Q: The target is a pentatricopeptide repeat-containing protein from Kingdonia uniflora.

Target sequence: MVDEATSVCRELGERDEVCWTTMIVGYSQSGREVNALVLFNDMMAENSRPDNYPISVVVSVCAKLTSLGIGKVVHGKAFRIGIECDLLVSTAFIDMYNRCGEILDTWSVFV

Starting minibinder sequence: SREEFRQRVLEAAEKYGVSKKDALNLGYVTLPLVIGSDDEEEKRELKEEAEEEPEEPPSNEGLQKALAEIERIAIALQ

Modelled complex:
Amino acid sequence: MVDEATSVCRELGERDEVCWTTMIVGYSQSGREVNALVLFNDMMAENSRPDNYPISVVVSVCAKLTSLGIGKVVHGKAFRIGIECDLLVSTAFIDMYNRCGEILDTWSVFV
Amino acid sequence: SREEFRQRVLEAAEKYGVSKKDALNLGYVTLPLVIGSDDEEEKRELKEEAEEEPEEPPSNEGLQKALAEIERIAIALQ
Repeated sequence: MVDEATSVCRELGERDEVCWTTMIVGYSQSGREVNALVLFNDMMAENSRPDNYPISVVVSVCAKLTSLGIGKVVHGKAFRIGIECDLLVSTAFIDMYNRCGEILDTWSVFV
Repeated sequence: SREEFRQRVLEAAEKYGVSKKDALNLGYVTLPLVIGSDDEEEKRELKEEAEEEPEEPPSNEGLQKALAEIERIAIALQ
């Protein structure tokens, strides 16, 4: 259970990116997307330079929730730390924007 | 206003059938991430209130709509 994995990580005192990412993935796969976002927020408060994999995971959570707002904030963070062009990250953002309808709902192309 | 944001977050949750805990957590993650708010006390209060709520079964129904409305509320109240 994801709650048991979270408890084990906290008991070991390890707060590295692997531990945080494992918990975020576990919450996302369990259909607990809100908990996954809270954990990502907590991870960023502890260590502010995530690698490409945890970013791609959070972007997939945003895609599941169709959250353009949070997704754009994460996009800005990826840009500032220089990983927005990574293949894993860029593919994740394209999928997120497509699910949110940003390309199809760009009314300036039509109107 | 902090109290206005909290009230509207909870109203959106009820409207879309999202648990109080999930709604407060959505407020927590949207306030600083979407709008860059410097209202640290409101952010802390939302998270602390959510932590006091019992964990409930995951609610997927209406979650996307509630989140969209909460994001709009956060932007509008800035």

A: All structures and effects here come from a prediction model, so real binding may differ.

Q: The first mutant is V29->F, in the binder's helix 2, where valine rests against target L37 and V38. Does it improve predicted binding?

A: No, predicted binding is neither better nor worse. The ring also reaches target N41 and I70, but binder Y28 loses its contacts with target V38 and D42, so gains and losses may cancel. The starting design remains the template.

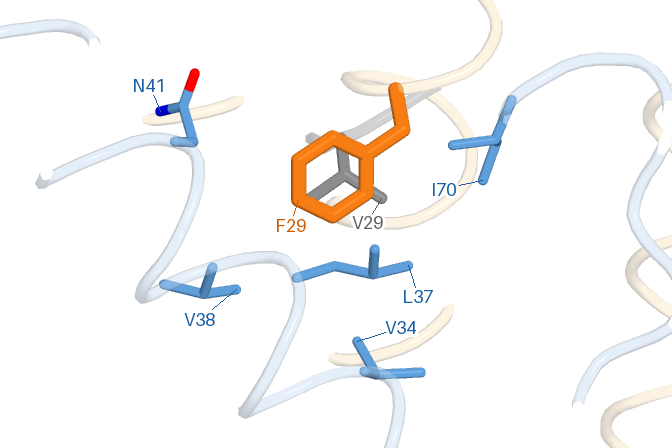
V29->F beside target L37, V38, N41 and I70, with the old side chain gray, the new one orange and target residues blue. In every panel, a dashed line is a polar contact in that particular model; a bond that most other predictions lack is treated as absent in the text.

Q: The binder's V34, also in helix 2, has no steady target contact. Is V34->F expected to gain or lose affinity?

A: Neither, by the prediction. Phenylalanine finds no lasting partner either, which probably explains the indifference. Valine stays.

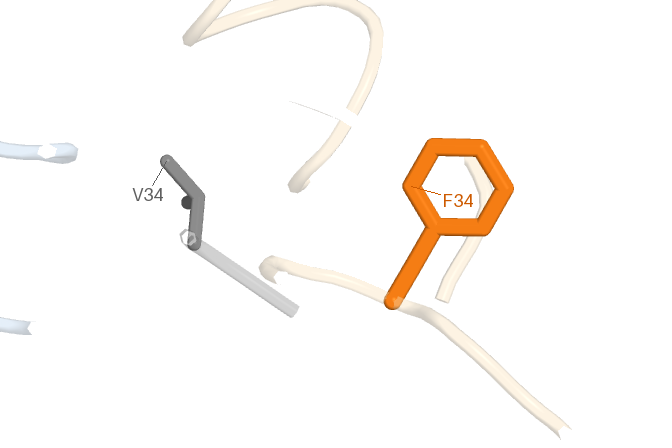
V34->F, with the old binder laid onto the new pose and no target residue near enough to draw.

Q: Binder L26, in helix 2, packs against the target's V34. Is modelled binding impaired by L26->A?

A: Yes, it is predicted to be impaired. Alanine only grazes that valine, and binder D22, T30 and L63 also lose contacts. A lone methyl group seems too small to cover this hydrophobic spot, so leucine stays.

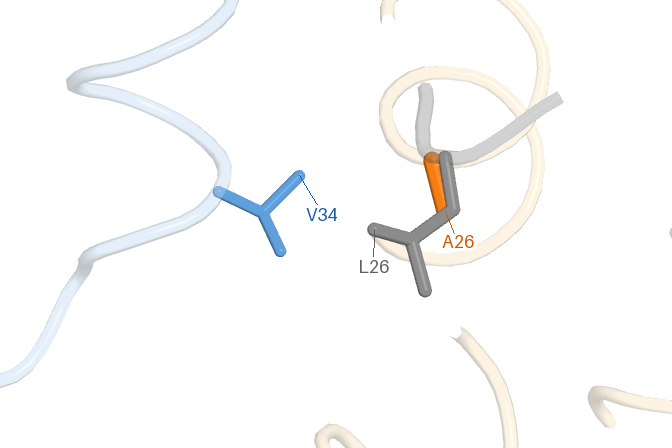
L26->A beside target V34.

Q: Next come V29->F, E55->Q, L63->R and Q64->T together. Binder V29 touches target L37 and V38, and loop residue E55 forms a salt bridge with target R32. In helix 4, L63 touches target V34 and L65, while Q64 touches L65 and hydrogen-bonds to the target's K64 backbone. Gain, loss or no change?

A: A large predicted loss, with no reliable placement of the binder, and the mutant is dropped. V29->F is neutral alone, so suspicion falls on the others or the combination. Putting a charge against hydrophobic residues and removing a salt bridge are plausible costs.

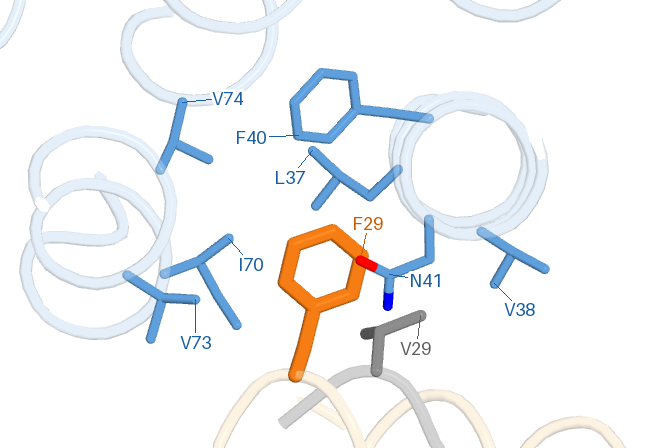
V29->F with target L37, V38, F40, N41 and I70.

Q: Binder N25, in helix 2, lies against target V38. What does N25->L do?

A: It is predicted to enhance binding. Leucine covers both target V34 and V38, and a hydrocarbon side chain probably suits these valines better than a polar amide. This mutant becomes the template.

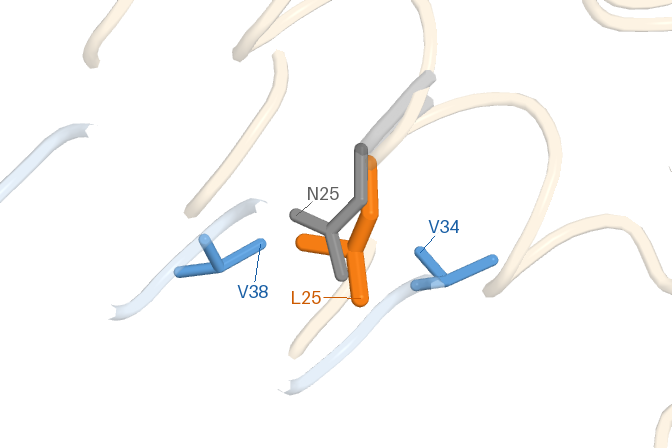
N25->L beside target V34 and V38.

Q: Quick one: the binder's I70, in helix 4, makes no steady target contact, so is I70->L predicted to bind better?

A: No, it is expected to bind worse, and is discarded. Leucine makes no steady contact either, so direct contacts don't explain this. Binder D22, L33 and V34 each lose a contact, perhaps because the binder's helices settle differently.

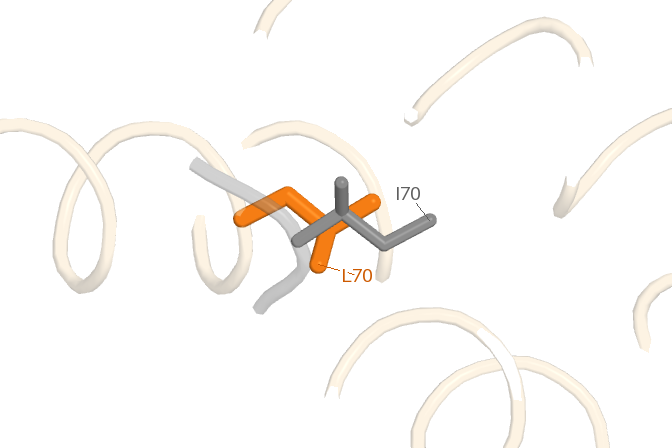
I70->L, with no target residue near enough to draw.

Q: Binder P32, in helix 2, only brushes target N41. Is P32->S an improvement?

A: Yes, a predicted improvement, and it joins the template. Serine also just brushes N41, so the contacts offer no explanation. Replacing proline restores a backbone hydrogen-bond donor, which may steady the helix.

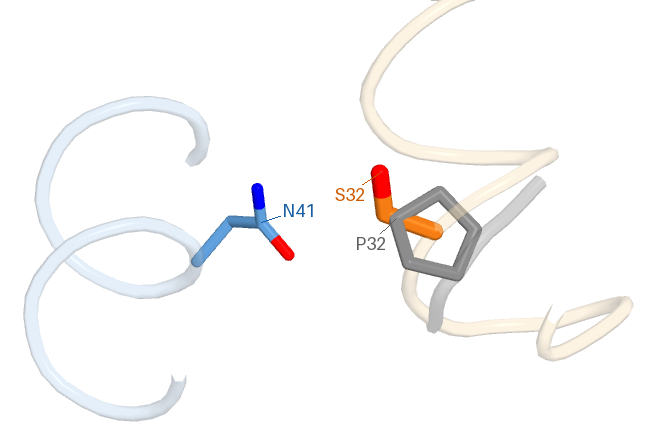
P32->S beside target N41.

Q: Take L25->F, L26->V, E55->Y and R72->K. Binder L25 covers target V34 and V38, L26 touches target V34, E55 pairs with target R32, and R72 in helix 4 grazes target W107. Is predicted affinity gained or lost?

A: Neither, in the model, so the template stands. F25 and V26 keep the same partners, Y55 lies against R32 without a salt bridge, and K72 has no steady contact. The target's valines seem to accept various hydrophobic shapes, though opposing effects could be hidden.

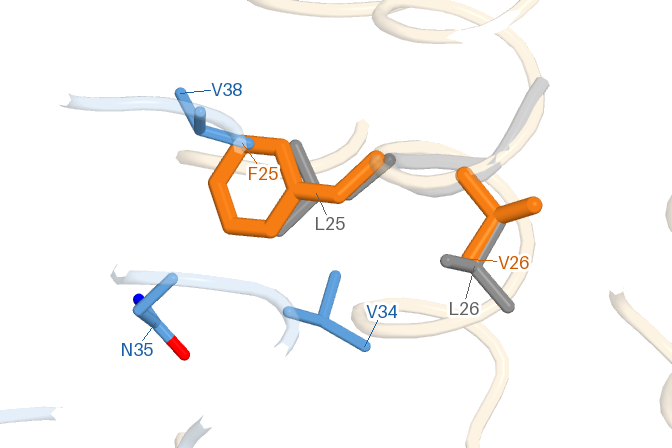
L25->F and L26->V beside target V34, N35 and V38.

Q: Now L26->M, V34->I, E55->D and N60->L. In this template, binder L26 touches target V34, binder V34 touches target I70, E55 pairs with target R32, and N60 in helix 4 has no steady partner. Is computed binding impaired?

A: Not at all; it is predicted to be enhanced, and all four are carried forward. M26 and D55 preserve the old contacts, I34 adds target G69, and L60 reaches target K64. The extra hydrophobic contact may help, but no change can be credited alone.

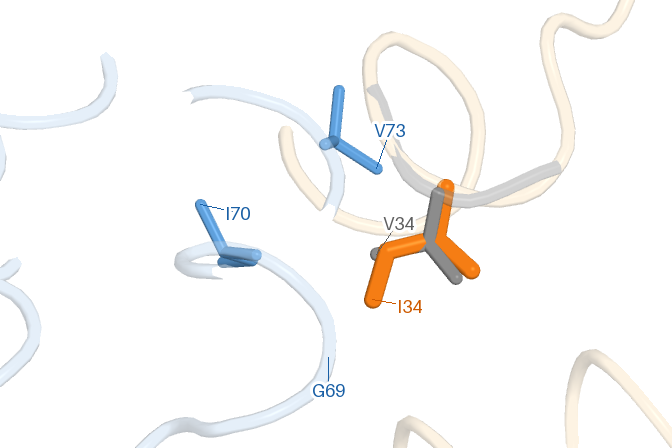
V34->I beside target G69, I70 and V73.

Q: What about R2->K, Q7->K, E53->A and L63->I? Binder R2 and Q7 in helix 1 and E53 in the loop have no steady target contact, while L63 now touches target L65. Gain, loss or no change?

A: A predicted gain, making this the template. The first three positions stay out of contact, and I63 switches to target V34. Binder E71 also settles against target S67 and G69, adding a hydrogen bond to the G69 backbone. Helix 4 may sit better, though the responsible change isn't isolated.

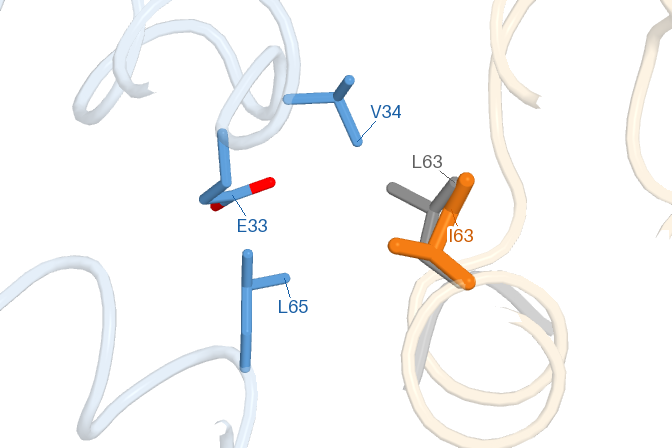
L63->I among target E33, V34 and L65.

Q: Consider T30->L, L60->N, Q64->D and E71->F. Binder T30 in helix 2 grazes target I70, L60 grazes target K64 and L65, and Q64 holds the K64 backbone and L65. E71 in helix 4 hydrogen-bonds to target S67 and the backbone of G69 and I70. What do these changes do?

A: They greatly impair predicted binding and are discarded. L30 packs against target I70, N60 and D64 hydrogen-bond to target E33 and T66 respectively, and F71 meets target W107. These new contacts apparently cannot replace the hydrogen bonds made by Q64 and E71.

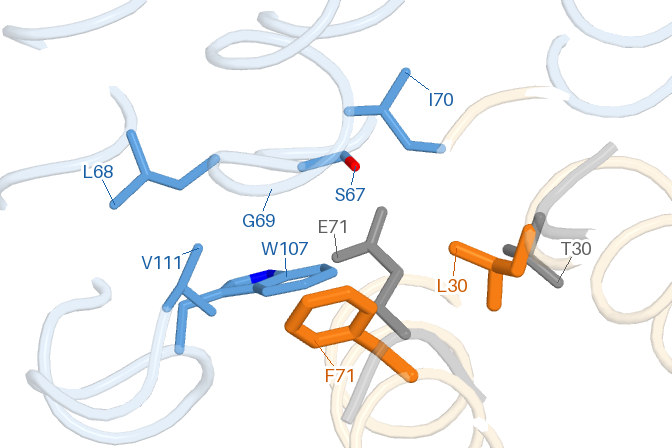
E71->F and T30->L with target S67, G69, I70 and W107.

Q: With M26->V, Y28->T, I34->Y and L67->T, is the design predicted to bind better? Binder M26 touches target V34, and Y28 in helix 2 touches target V38 and hydrogen-bonds to N41 and D42. I34 lies on target G69 and I70, and L67 in helix 4 on target L65.

A: No, predicted binding is worse, and the template holds. V26 keeps its contact, but T28 has no steady partner, Y34 retains only G69, and T67 merely skims target S67. Threonine is probably too short to replace either the tyrosine or the leucine, though the blame cannot be divided.

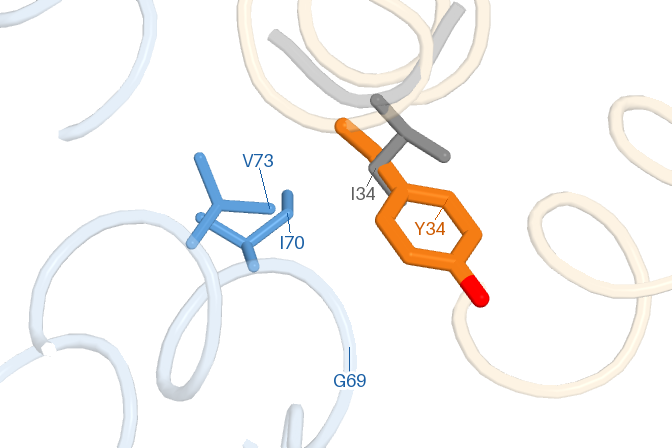
I34->Y beside target G69, I70 and V73.

Q: Is T30->L by itself an improvement, given that the binder's threonine only grazes target I70?

A: No, predicted binding is neither better nor worse. Leucine packs against I70, but binder I34 loses that same partner and L33 loses target N41. It looks like an exchange of contacts, and threonine stays.

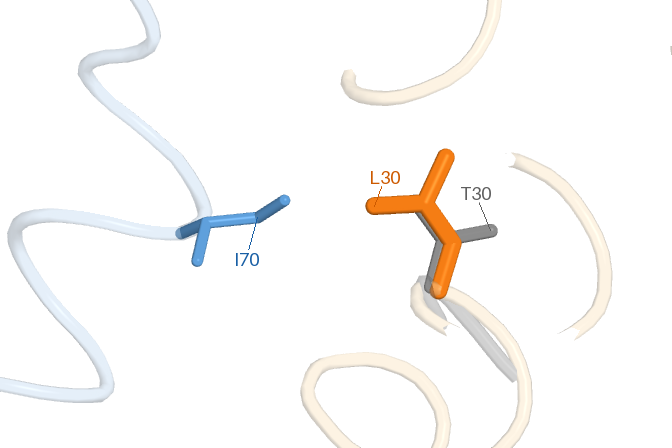
T30->L beside target I70.

Q: Another mutant has L33->Q, D55->Y, L67->T and E71->R. Binder L33 in helix 2 touches target N41, D55 pairs with target R32, L67 touches target L65, and E71 bonds to target S67, G69 and I70. Is it expected to gain or lose affinity?

A: It is predicted to lose a great deal and is dropped. Q33 hydrogen-bonds to N41 and Y55 rests on R32, but the salt bridge is gone, and T67 and R71 hardly reach the target. Arginine donates hydrogen bonds where glutamate accepts them, so it probably suits the backbone amides here poorly.

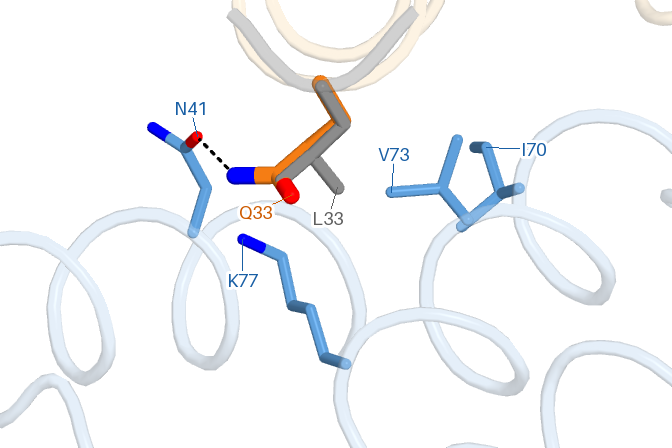
L33->Q with target N41, I70, V73 and K77.

Q: Is predicted binding impaired by D22->L, I34->L, D55->Q and L60->W? Binder D22 in helix 2 skims target V34 and N35, I34 covers target G69 and I70, D55 pairs with target R32, and L60 skims target K64 and L65.

A: Yes, the model has it impaired, so none is kept. L22 packs against target V34 and L34 keeps both partners, but Q55 and W60 make no steady contact. Binder P58 also leaves R32, and L25 leaves target V34. Releasing R32 may contribute, as both mutants with glutamine at 55 fare poorly, although each carries other changes.

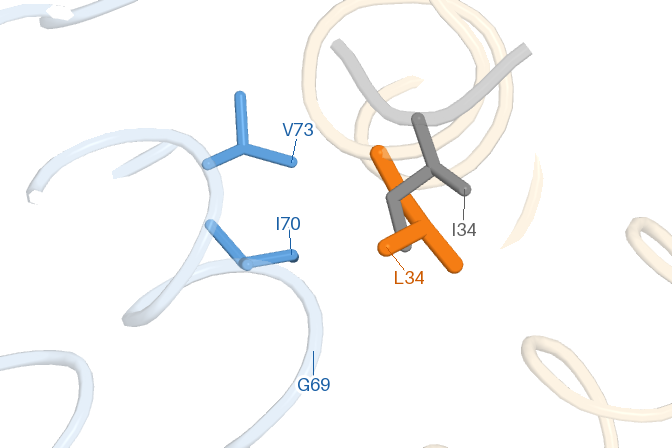
I34->L beside target G69, I70 and V73.

Q: Take L33->Y, I63->R, L67->F and E71->D. Binder L33, I63 and L67 touch target N41, V34 and L65 respectively, and E71 bonds to target S67, G69 and I70. Gain, loss or no change?

A: A large predicted loss, leaving the template in place despite many new contacts. Y33 spreads over target L37, F40, N41 and I70, R63 forms a salt bridge with target E33, and F67 adds target L37 and I70. However, D71 has no steady contact, and binder Y28 loses its bond to target D42. Aspartate may be too short, or the larger side chains may shift the fit.

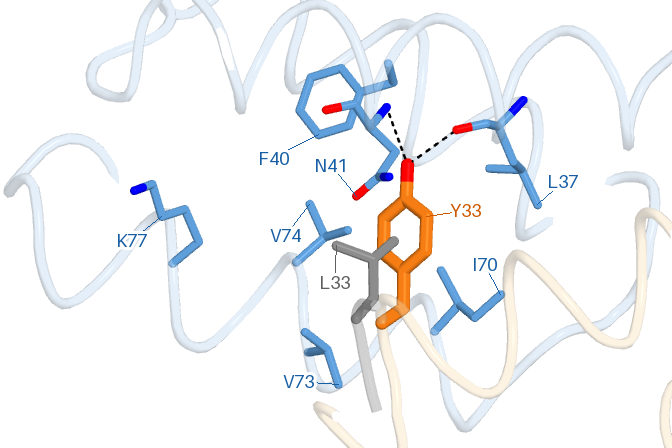
L33->Y among target L37, F40, N41, I70 and V73.

Q: What does E71->F do alone, replacing the binder glutamate that bonds to target S67 and the G69 and I70 backbone?

A: It impairs predicted binding, so glutamate stays. Phenylalanine finds no steady partner, while binder I34 loses target G69 and L67 moves from target L65 to I70. A ring cannot replace the carboxylate's hydrogen bonds, which likely anchor this region. The loss is smaller than in the four-change mutant containing E71->F, so the other changes probably add to the damage there.

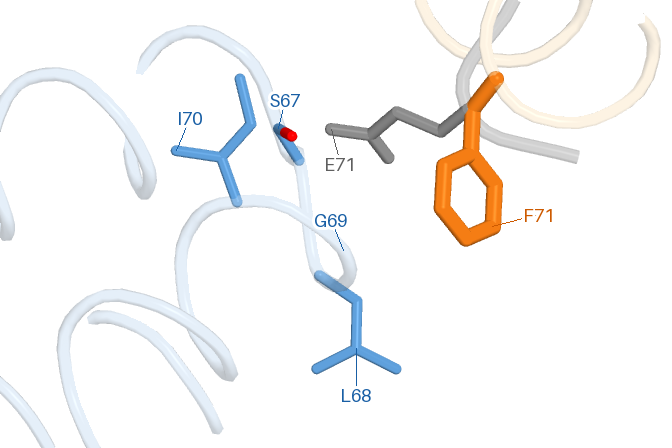
E71->F beside target S67, L68, G69 and I70.

Q: Which design comes out best overall?

A: The template carrying R2->K, Q7->K, N25->L, L26->M, P32->S, V34->I, E53->A, E55->D, N60->L and L63->I. It is predicted to bind far better than the start, with a confidently modelled interface.

Its sequence: SKEEFRKRVLEAAEKYGVSKKDALLMGYVTLSLIIGSDDEEEKRELKEEAEEAPDEPPSLEGIQKALAEIERIAIALQ

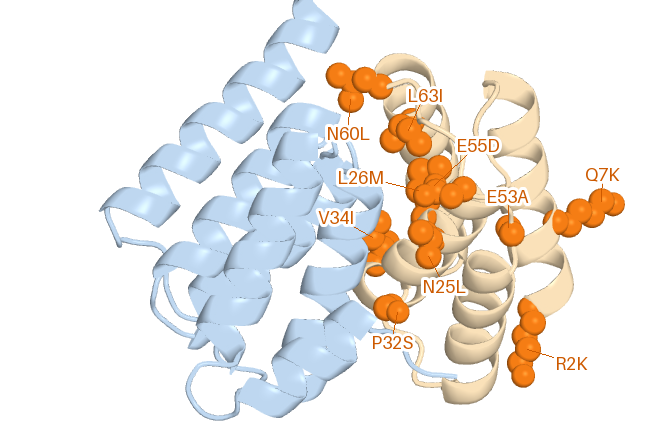
The whole final complex, with the target pale blue, the binder pale orange and side chains that differ from the start as orange spheres.

Q: What does this target want from a binder?

A: The predictions favor hydrophobic cover for target V34, L37 and V38, supplied by binder L25, M26, V29 and I63. They also favor aliphatic side chains at binder 34, against target G69 and I70, and at 67, against target L65. Serine is preferred to proline at binder 32, where it hydrogen-bonds to target N41 in the final model.

Around this core, they favor polar anchors, most clearly binder E71 at target S67 and the G69 and I70 backbone. Less directly supported are binder Y28 at target N41 and D42, Q64 at the target's K64 backbone, and an acid at 55 facing target R32, although tyrosine there appears in a neutral mutant. Binder K47 pairs with target D42, but is never varied.

The predictions argue against alanine at binder 26, replacing E71, and swapping the binder's I70 for leucine. Arginine at 63 and threonine at 67 appear only in losing combinations. Added bulk at 29 or 30 brings no predicted benefit, so a new contact seems most useful when it leaves the existing anchors intact.